Substitutions in a minibinder against 4,5-dihydroxyphthalate decarboxylase

The starting design is a 72-residue, three-helix minibinder set against 4,5-dihydroxyphthalate decarboxylase from Alphaproteobacteria, possibly just one domain of the enzyme. All structures and binding outcomes here are model predictions, and experiments could show something different.

Target sequence: MTQESNLNLINIYGSDYNYFSEVSGINKDFKLTYNPIGALESFKPVLQNKIFQVNEFSLANYTLMCDRKVDSMMAIPVFLNRAFRHGSLYVNKESDLVHPRDLKNKTVGAKEYTQTAGVWWRGTMIDEYDLHWTEIKWVVSSEQRFDPPAEAAVEMVEGDLEQLVIEGKIDAFLAPTTEDSKKKSSDQKLRPLFPNTEEIERDYFSRTGIYPLNHAMVIHKQCLSDYPTLPKVLFDAFSSSKKEFYNQNGIYSPWGEKIEYDPIQFGLTNKNTKVIETLLRYLFEQKFISKIPNLESLFVEGSKDFID

Starting binder: DMSLAELEAYLRYLQRSPYNAAEGARAIQRVLQRHEENRERGDPDNVLSDAEVERLRRLLERFQRRAEDDFD

The binder's first helix and the following loop lie against target loops around Asn18, Arg82 and Tyr252. Its second helix offers arginines to the target's Glu198 and Glu201. Its third runs past the target's Pro176 and ends with binder Phe71 in a pocket and binder Asp72 paired with target Arg145. Every substitution below is in the binder, and each variant is built on and compared with the running best.

1. Q29A with F71M is about as likely to bind as the start, by the model. Binder Ala29 in helix 2 gives up the hydrogen bond to target Ser181. At the end of helix 3, Met71 keeps the phenylalanine's packing on target Ala117, Leu174, Ala175 and Pro176, though not on Arg85, Ser88 or Gln115. A flexible hydrophobic side chain seems an adequate stand-in here, but neither substitution is kept.

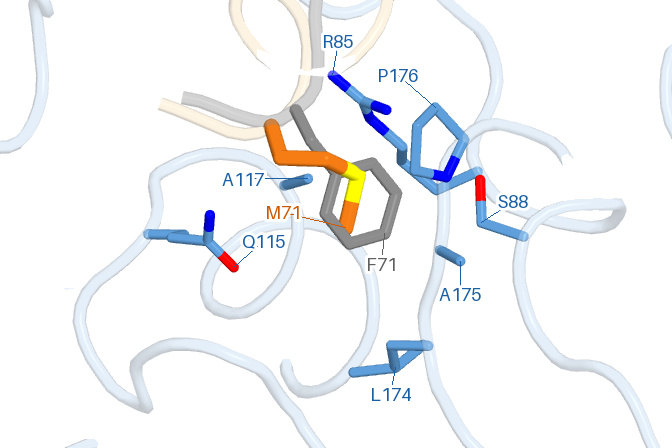
F71M with the old side chain in gray, the new one in orange and target residues in blue, including Arg85, Ala117, Leu174 and Pro176. Here and below, any dashes link polar atoms that lie close in one sampled model; the text counts only contacts that most of the models share.

2. Y13F makes the binder more likely to bind, by the model, and becomes the running best. In helix 1, binder Tyr13 packs on target Phe245 and Tyr252, and its backbone bonds to target Asn18. Phe13 loses that bond, keeps both aromatic neighbours and adds target Gly250. The hydroxyl has no evident partner, so this largely nonpolar patch probably suits a plain ring better.

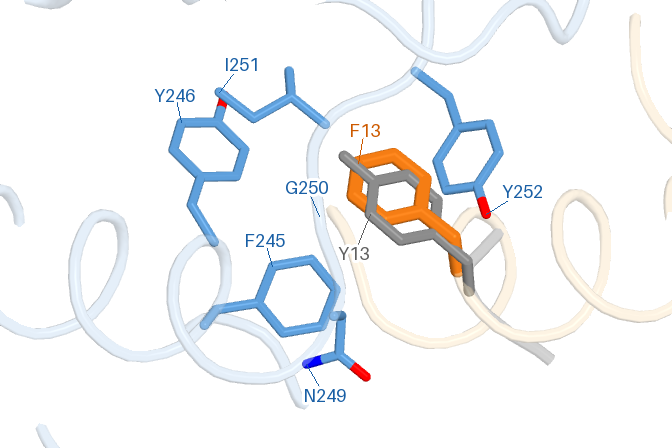
Y13F beside target Phe245, Gly250 and Tyr252.

3. R30M with D69P is far less likely to bind, by the model, and is dropped. No reliable placement emerges, so the new contacts are unknown. Beforehand, binder Arg30 forms a salt bridge with target Glu198, while binder Asp69 only grazes target Gly38, Ala39 and Leu40. Methionine cannot replace the charge, and proline may distort the end of helix 3, but the two effects cannot be separated.

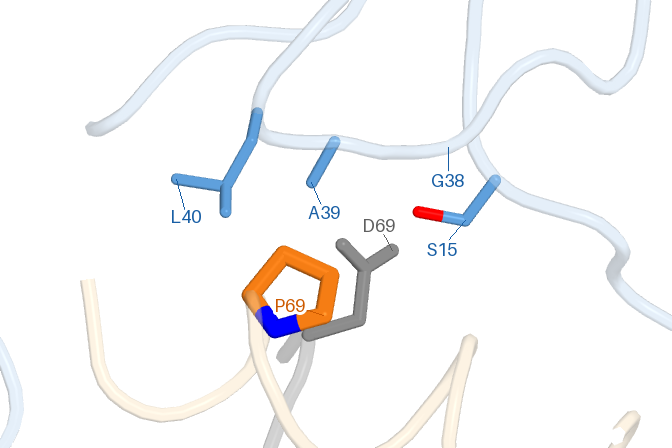
D69P with target Ser15, Gly38, Ala39 and Leu40.

4. R26K and R39F, both in helix 2, leave the binder less likely to bind, by the model, and are not kept. Binder Lys26 preserves the arginine's salt bridge to target Glu201. Binder Phe39 removes a positive charge near target Lys184 but finds no lasting contact. These contacts do not explain the decline.

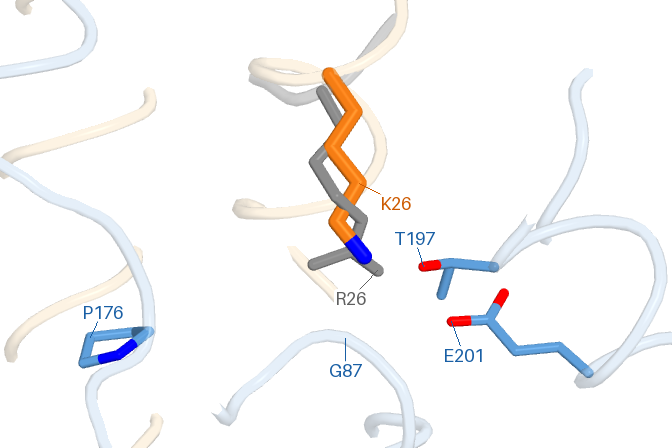
R26K with target Thr197 and Glu201.

5. With Y19H, the binder is less likely to bind, by the model, so the running best stands. Binder Tyr19, in the loop after helix 1, packs on target Pro263 and Ile264 and hydrogen bonds to the backbone of target Tyr252. Histidine retains the packing but bonds to the target's Tyr19 and Tyr211 instead. Farther away, binder Glu68 loses a salt bridge to target Lys111, so the cost may lie in how the whole binder settles.

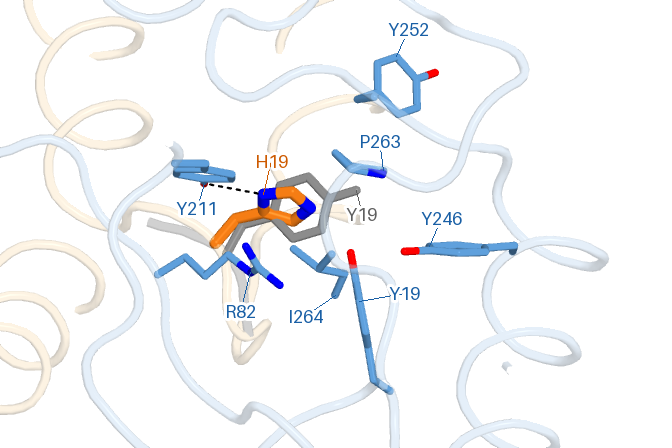
Y19H among target Tyr19, Tyr211, Tyr252, Pro263 and Ile264.

6. E23Y with D70Q is more likely to bind, by the model, and both carry forward. Binder Glu23 in helix 2 hardly reaches the target, whereas Tyr23 packs on target Ala83 and Pro254 and hydrogen bonds to the backbone of target Phe84. In helix 3, binder Gln70 makes only glancing contact, giving up the aspartate's bond to target Asn81. The tyrosine, filling space and supplying a polar tip, looks the likelier contributor, though neither substitution is tested alone.

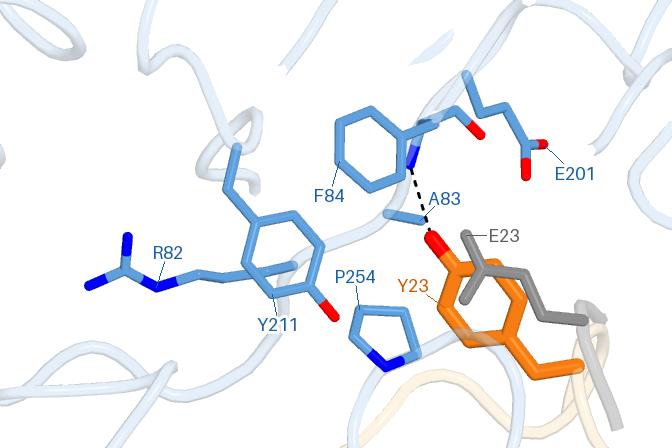
E23Y next to target Ala83, Phe84 and Pro254.

7. Combining Y19V and F71P gives a variant that is less likely to bind, by the model, and it is set aside. Binder Val19 touches target Asn81 and Ala83 instead of the tyrosine's site around Tyr252 and Pro263. Binder Pro71 leaves the pocket by target Leu174 and Pro176 for target Ala39, Leu40 and Phe43. Both smaller residues vacate sites that rings had filled, which plausibly outweighs their new contacts.

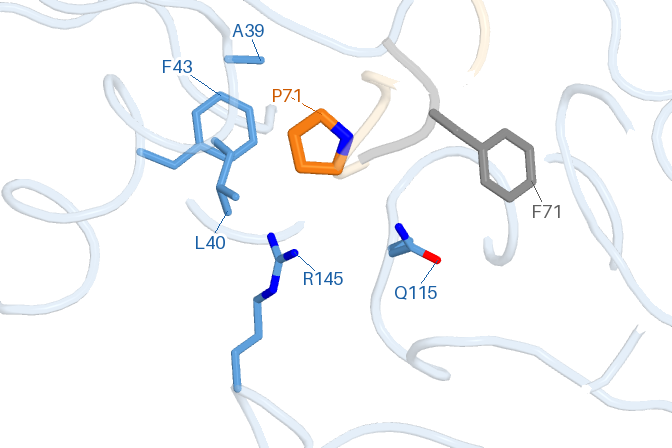
F71P, with the old binder laid onto the new pose, near target Ala39, Leu40, Phe43, Gln115 and Arg145.

8. E68A alone makes the binder far less likely to bind, by the model, and is rejected. In helix 3, binder Glu68 forms a salt bridge with target Lys111 and packs on target Pro176. Alanine has no charge and only brushes the proline. This site appears to reward both the carboxylate and the length of the side chain carrying it.

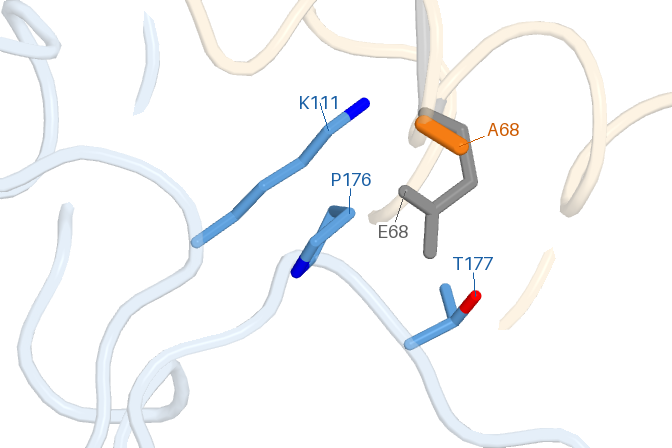
E68A facing target Lys111, Pro176 and Thr177.

9. The pair M2G and R16H is less likely to bind, by the model, and is not adopted. Near the binder's N-terminus, Gly2 loses the methionine's packing on target Gly256. At the end of helix 1, binder His16 keeps the arginine's packing on target Asn18, adds hydrogen bonds to target Asn18 and Tyr19, and reaches target Phe245. The lost methionine may be responsible, but the histidine's extra contacts do not prove it harmless.

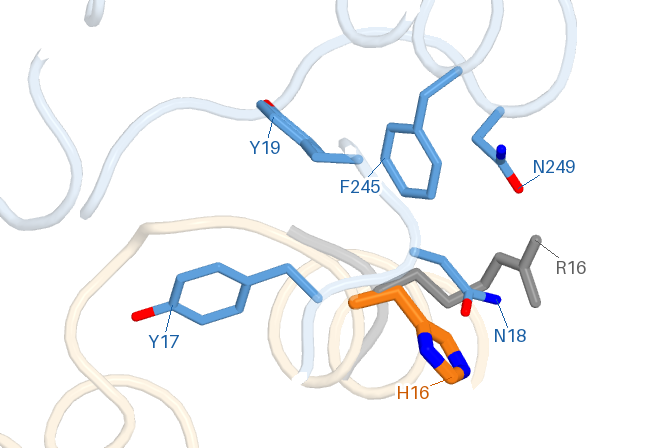
R16H beside target Asn18, Tyr19 and Phe245.

10. R16G plus P18G also comes out less likely to bind, by the model, and is discarded. Binder Arg16 no longer packs on target Asn18, nor binder Pro18 on target Tyr17, Tyr19 and Ile264. The glycines instead make backbone hydrogen bonds, Gly16 to target Tyr19 and Gly18 to target Arg82. Removing both side chains may cost too much packing or leave the turn too flexible.

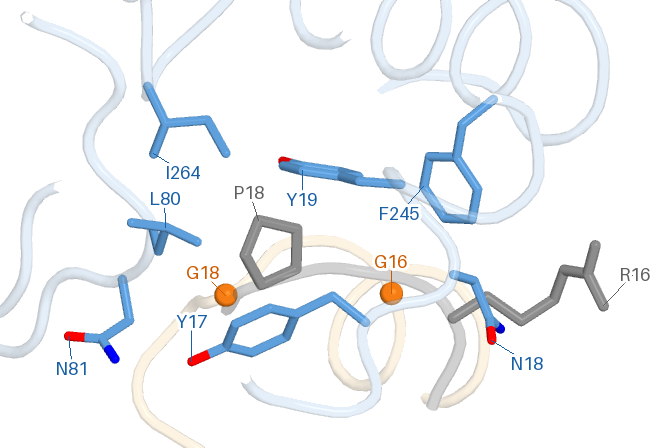
P18G and R16G near target Tyr17, Asn18, Tyr19 and Ile264.

11. E36A with E68S is far less likely to bind, by the model, leaving the running best unchanged. Binder Ala36 in helix 2 loses the glutamate's packing on target Lys184 and its hydrogen bonds to target Ser185. Binder Ser68 loses the salt bridge to target Lys111 and most contact with target Pro176. Given variant 8, shortening position 68 could account for the fall, so the share of position 36 is unclear.

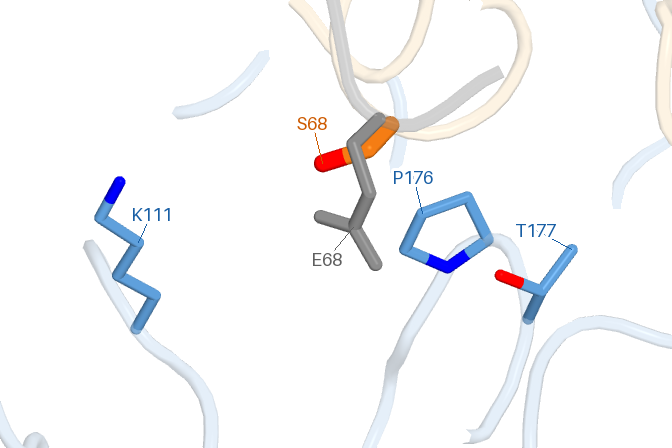
E68S opposite target Lys111, Pro176 and Thr177.

12. Together, P18G and R30Q make the binder less likely to bind, by the model, and the variant is dropped. Binder Gly18 only skims the target loops, with neither the proline's packing nor a steady bond to target Arg82. Neutral binder Gln30 loses the salt bridge to target Glu198. As in variant 3, removing that charge accompanies a decline, though again it is not isolated.

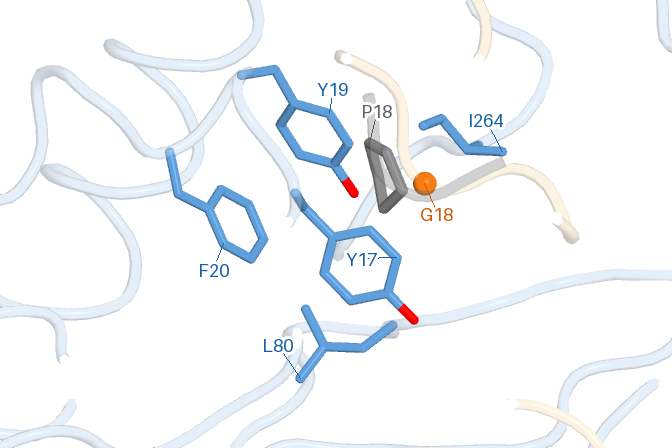
P18G near target Tyr17, Tyr19, Leu80 and Ile264.

13. D69E leaves the binder about as likely to bind, by the model, and the aspartate stays. By now binder Asp69 packs on target Gly38 and Ala39 and hydrogen bonds to the backbone of target Ala39 and Leu40. The longer glutamate just packs on target Leu40. Those particular bonds therefore seem dispensable.

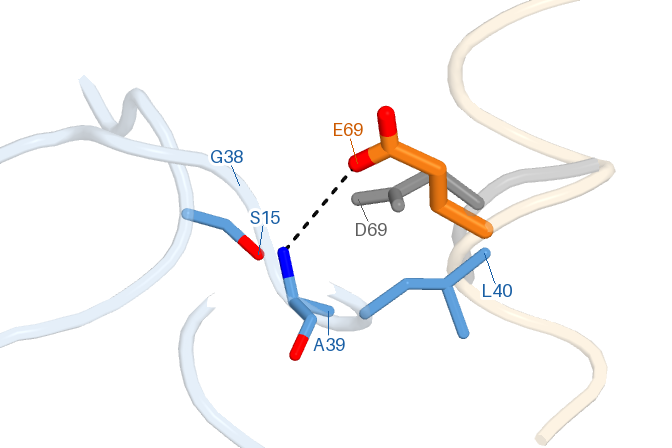
D69E alongside target Gly38, Ala39 and Leu40.

14. P18G with Y19H is more likely to bind, by the model, and becomes the running best. Binder Gly18 trades the proline's packing for a backbone hydrogen bond to target Arg82. Binder His19 keeps the tyrosine's bond to the target's Tyr252 backbone and its packing on Pro254, Pro263 and Ile264, while adding a bond to target Tyr211. Binder Asn20 also gains a bond to target Asn81. Both substitutions appear earlier in unfavorable variants, so glycine may free the loop to seat the histidine. However, variant 5 also lacks binder Tyr23 and Gln70, which could matter too.

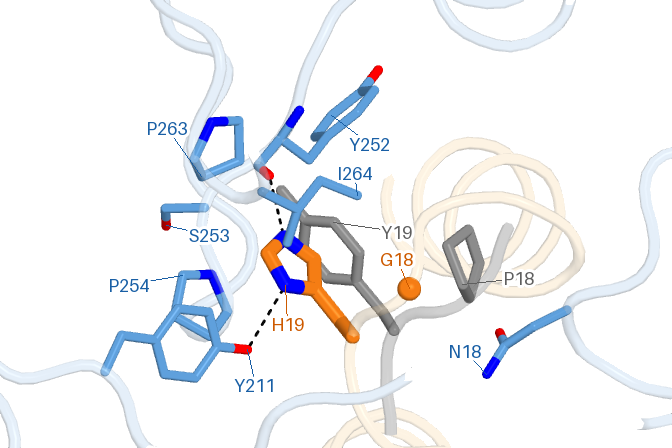
Y19H and P18G with target Asn18, Tyr211, Tyr252, Pro254, Pro263 and Ile264.

15. A21G is neither more nor less likely to bind to any clear degree, by the model, and is not kept. At the start of binder helix 2, neither alanine nor glycine holds a lasting target contact, which fits the flat result.

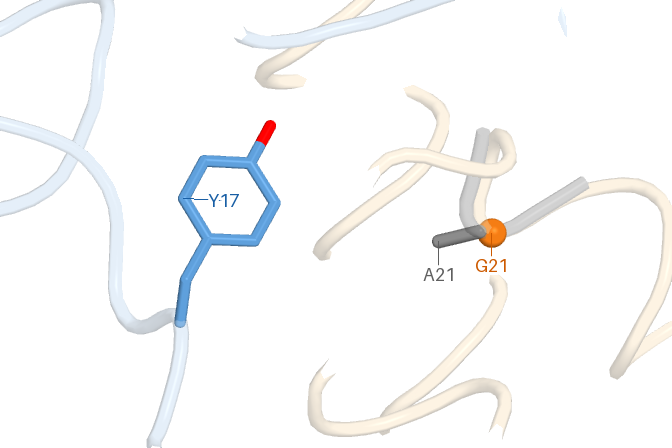
A21G near target Tyr17.

The best design overall is variant 14, carrying Y13F, P18G, Y19H, E23Y and D70Q. By the model, it is far more likely to bind than the start, and its interface is predicted with confidence.

Final binder: DMSLAELEAYLRFLQRSGHNAAYGARAIQRVLQRHEENRERGDPDNVLSDAEVERLRRLLERFQRRAEDQFD

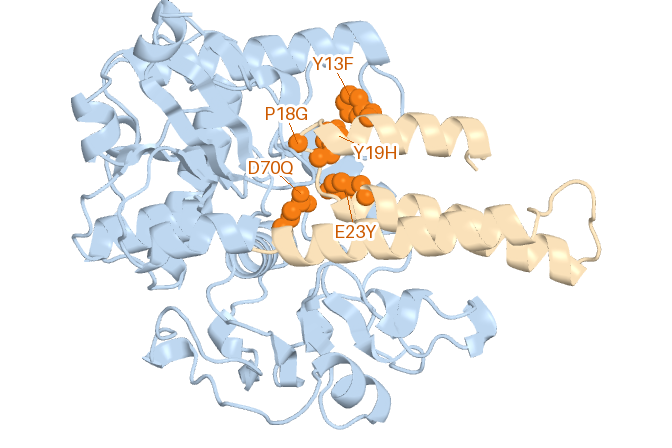
The final complex, with the target in pale blue, the binder in pale orange and side chains that differ from the start as orange spheres.

For this target, the predictions most clearly favor glutamate at binder position 68, against target Lys111 and Pro176, and phenylalanine at binder 13, among target Phe245 and Tyr252. Evidence from paired substitutions supports a sizeable hydrophobic residue at binder 71, tyrosine at 23, and histidine at 19 when glycine precedes it. It also suggests keeping binder Arg30 opposite target Glu198. Binder Tyr10 and Asp72 contribute contacts but are untested.

The predictions argue against short, uncharged residues at binder 68 and, less firmly, against proline at 69 or 71 and glycine at both 16 and 18. They also favor judging the binder's loop as a unit, since the same residue there can fare differently with different neighbours.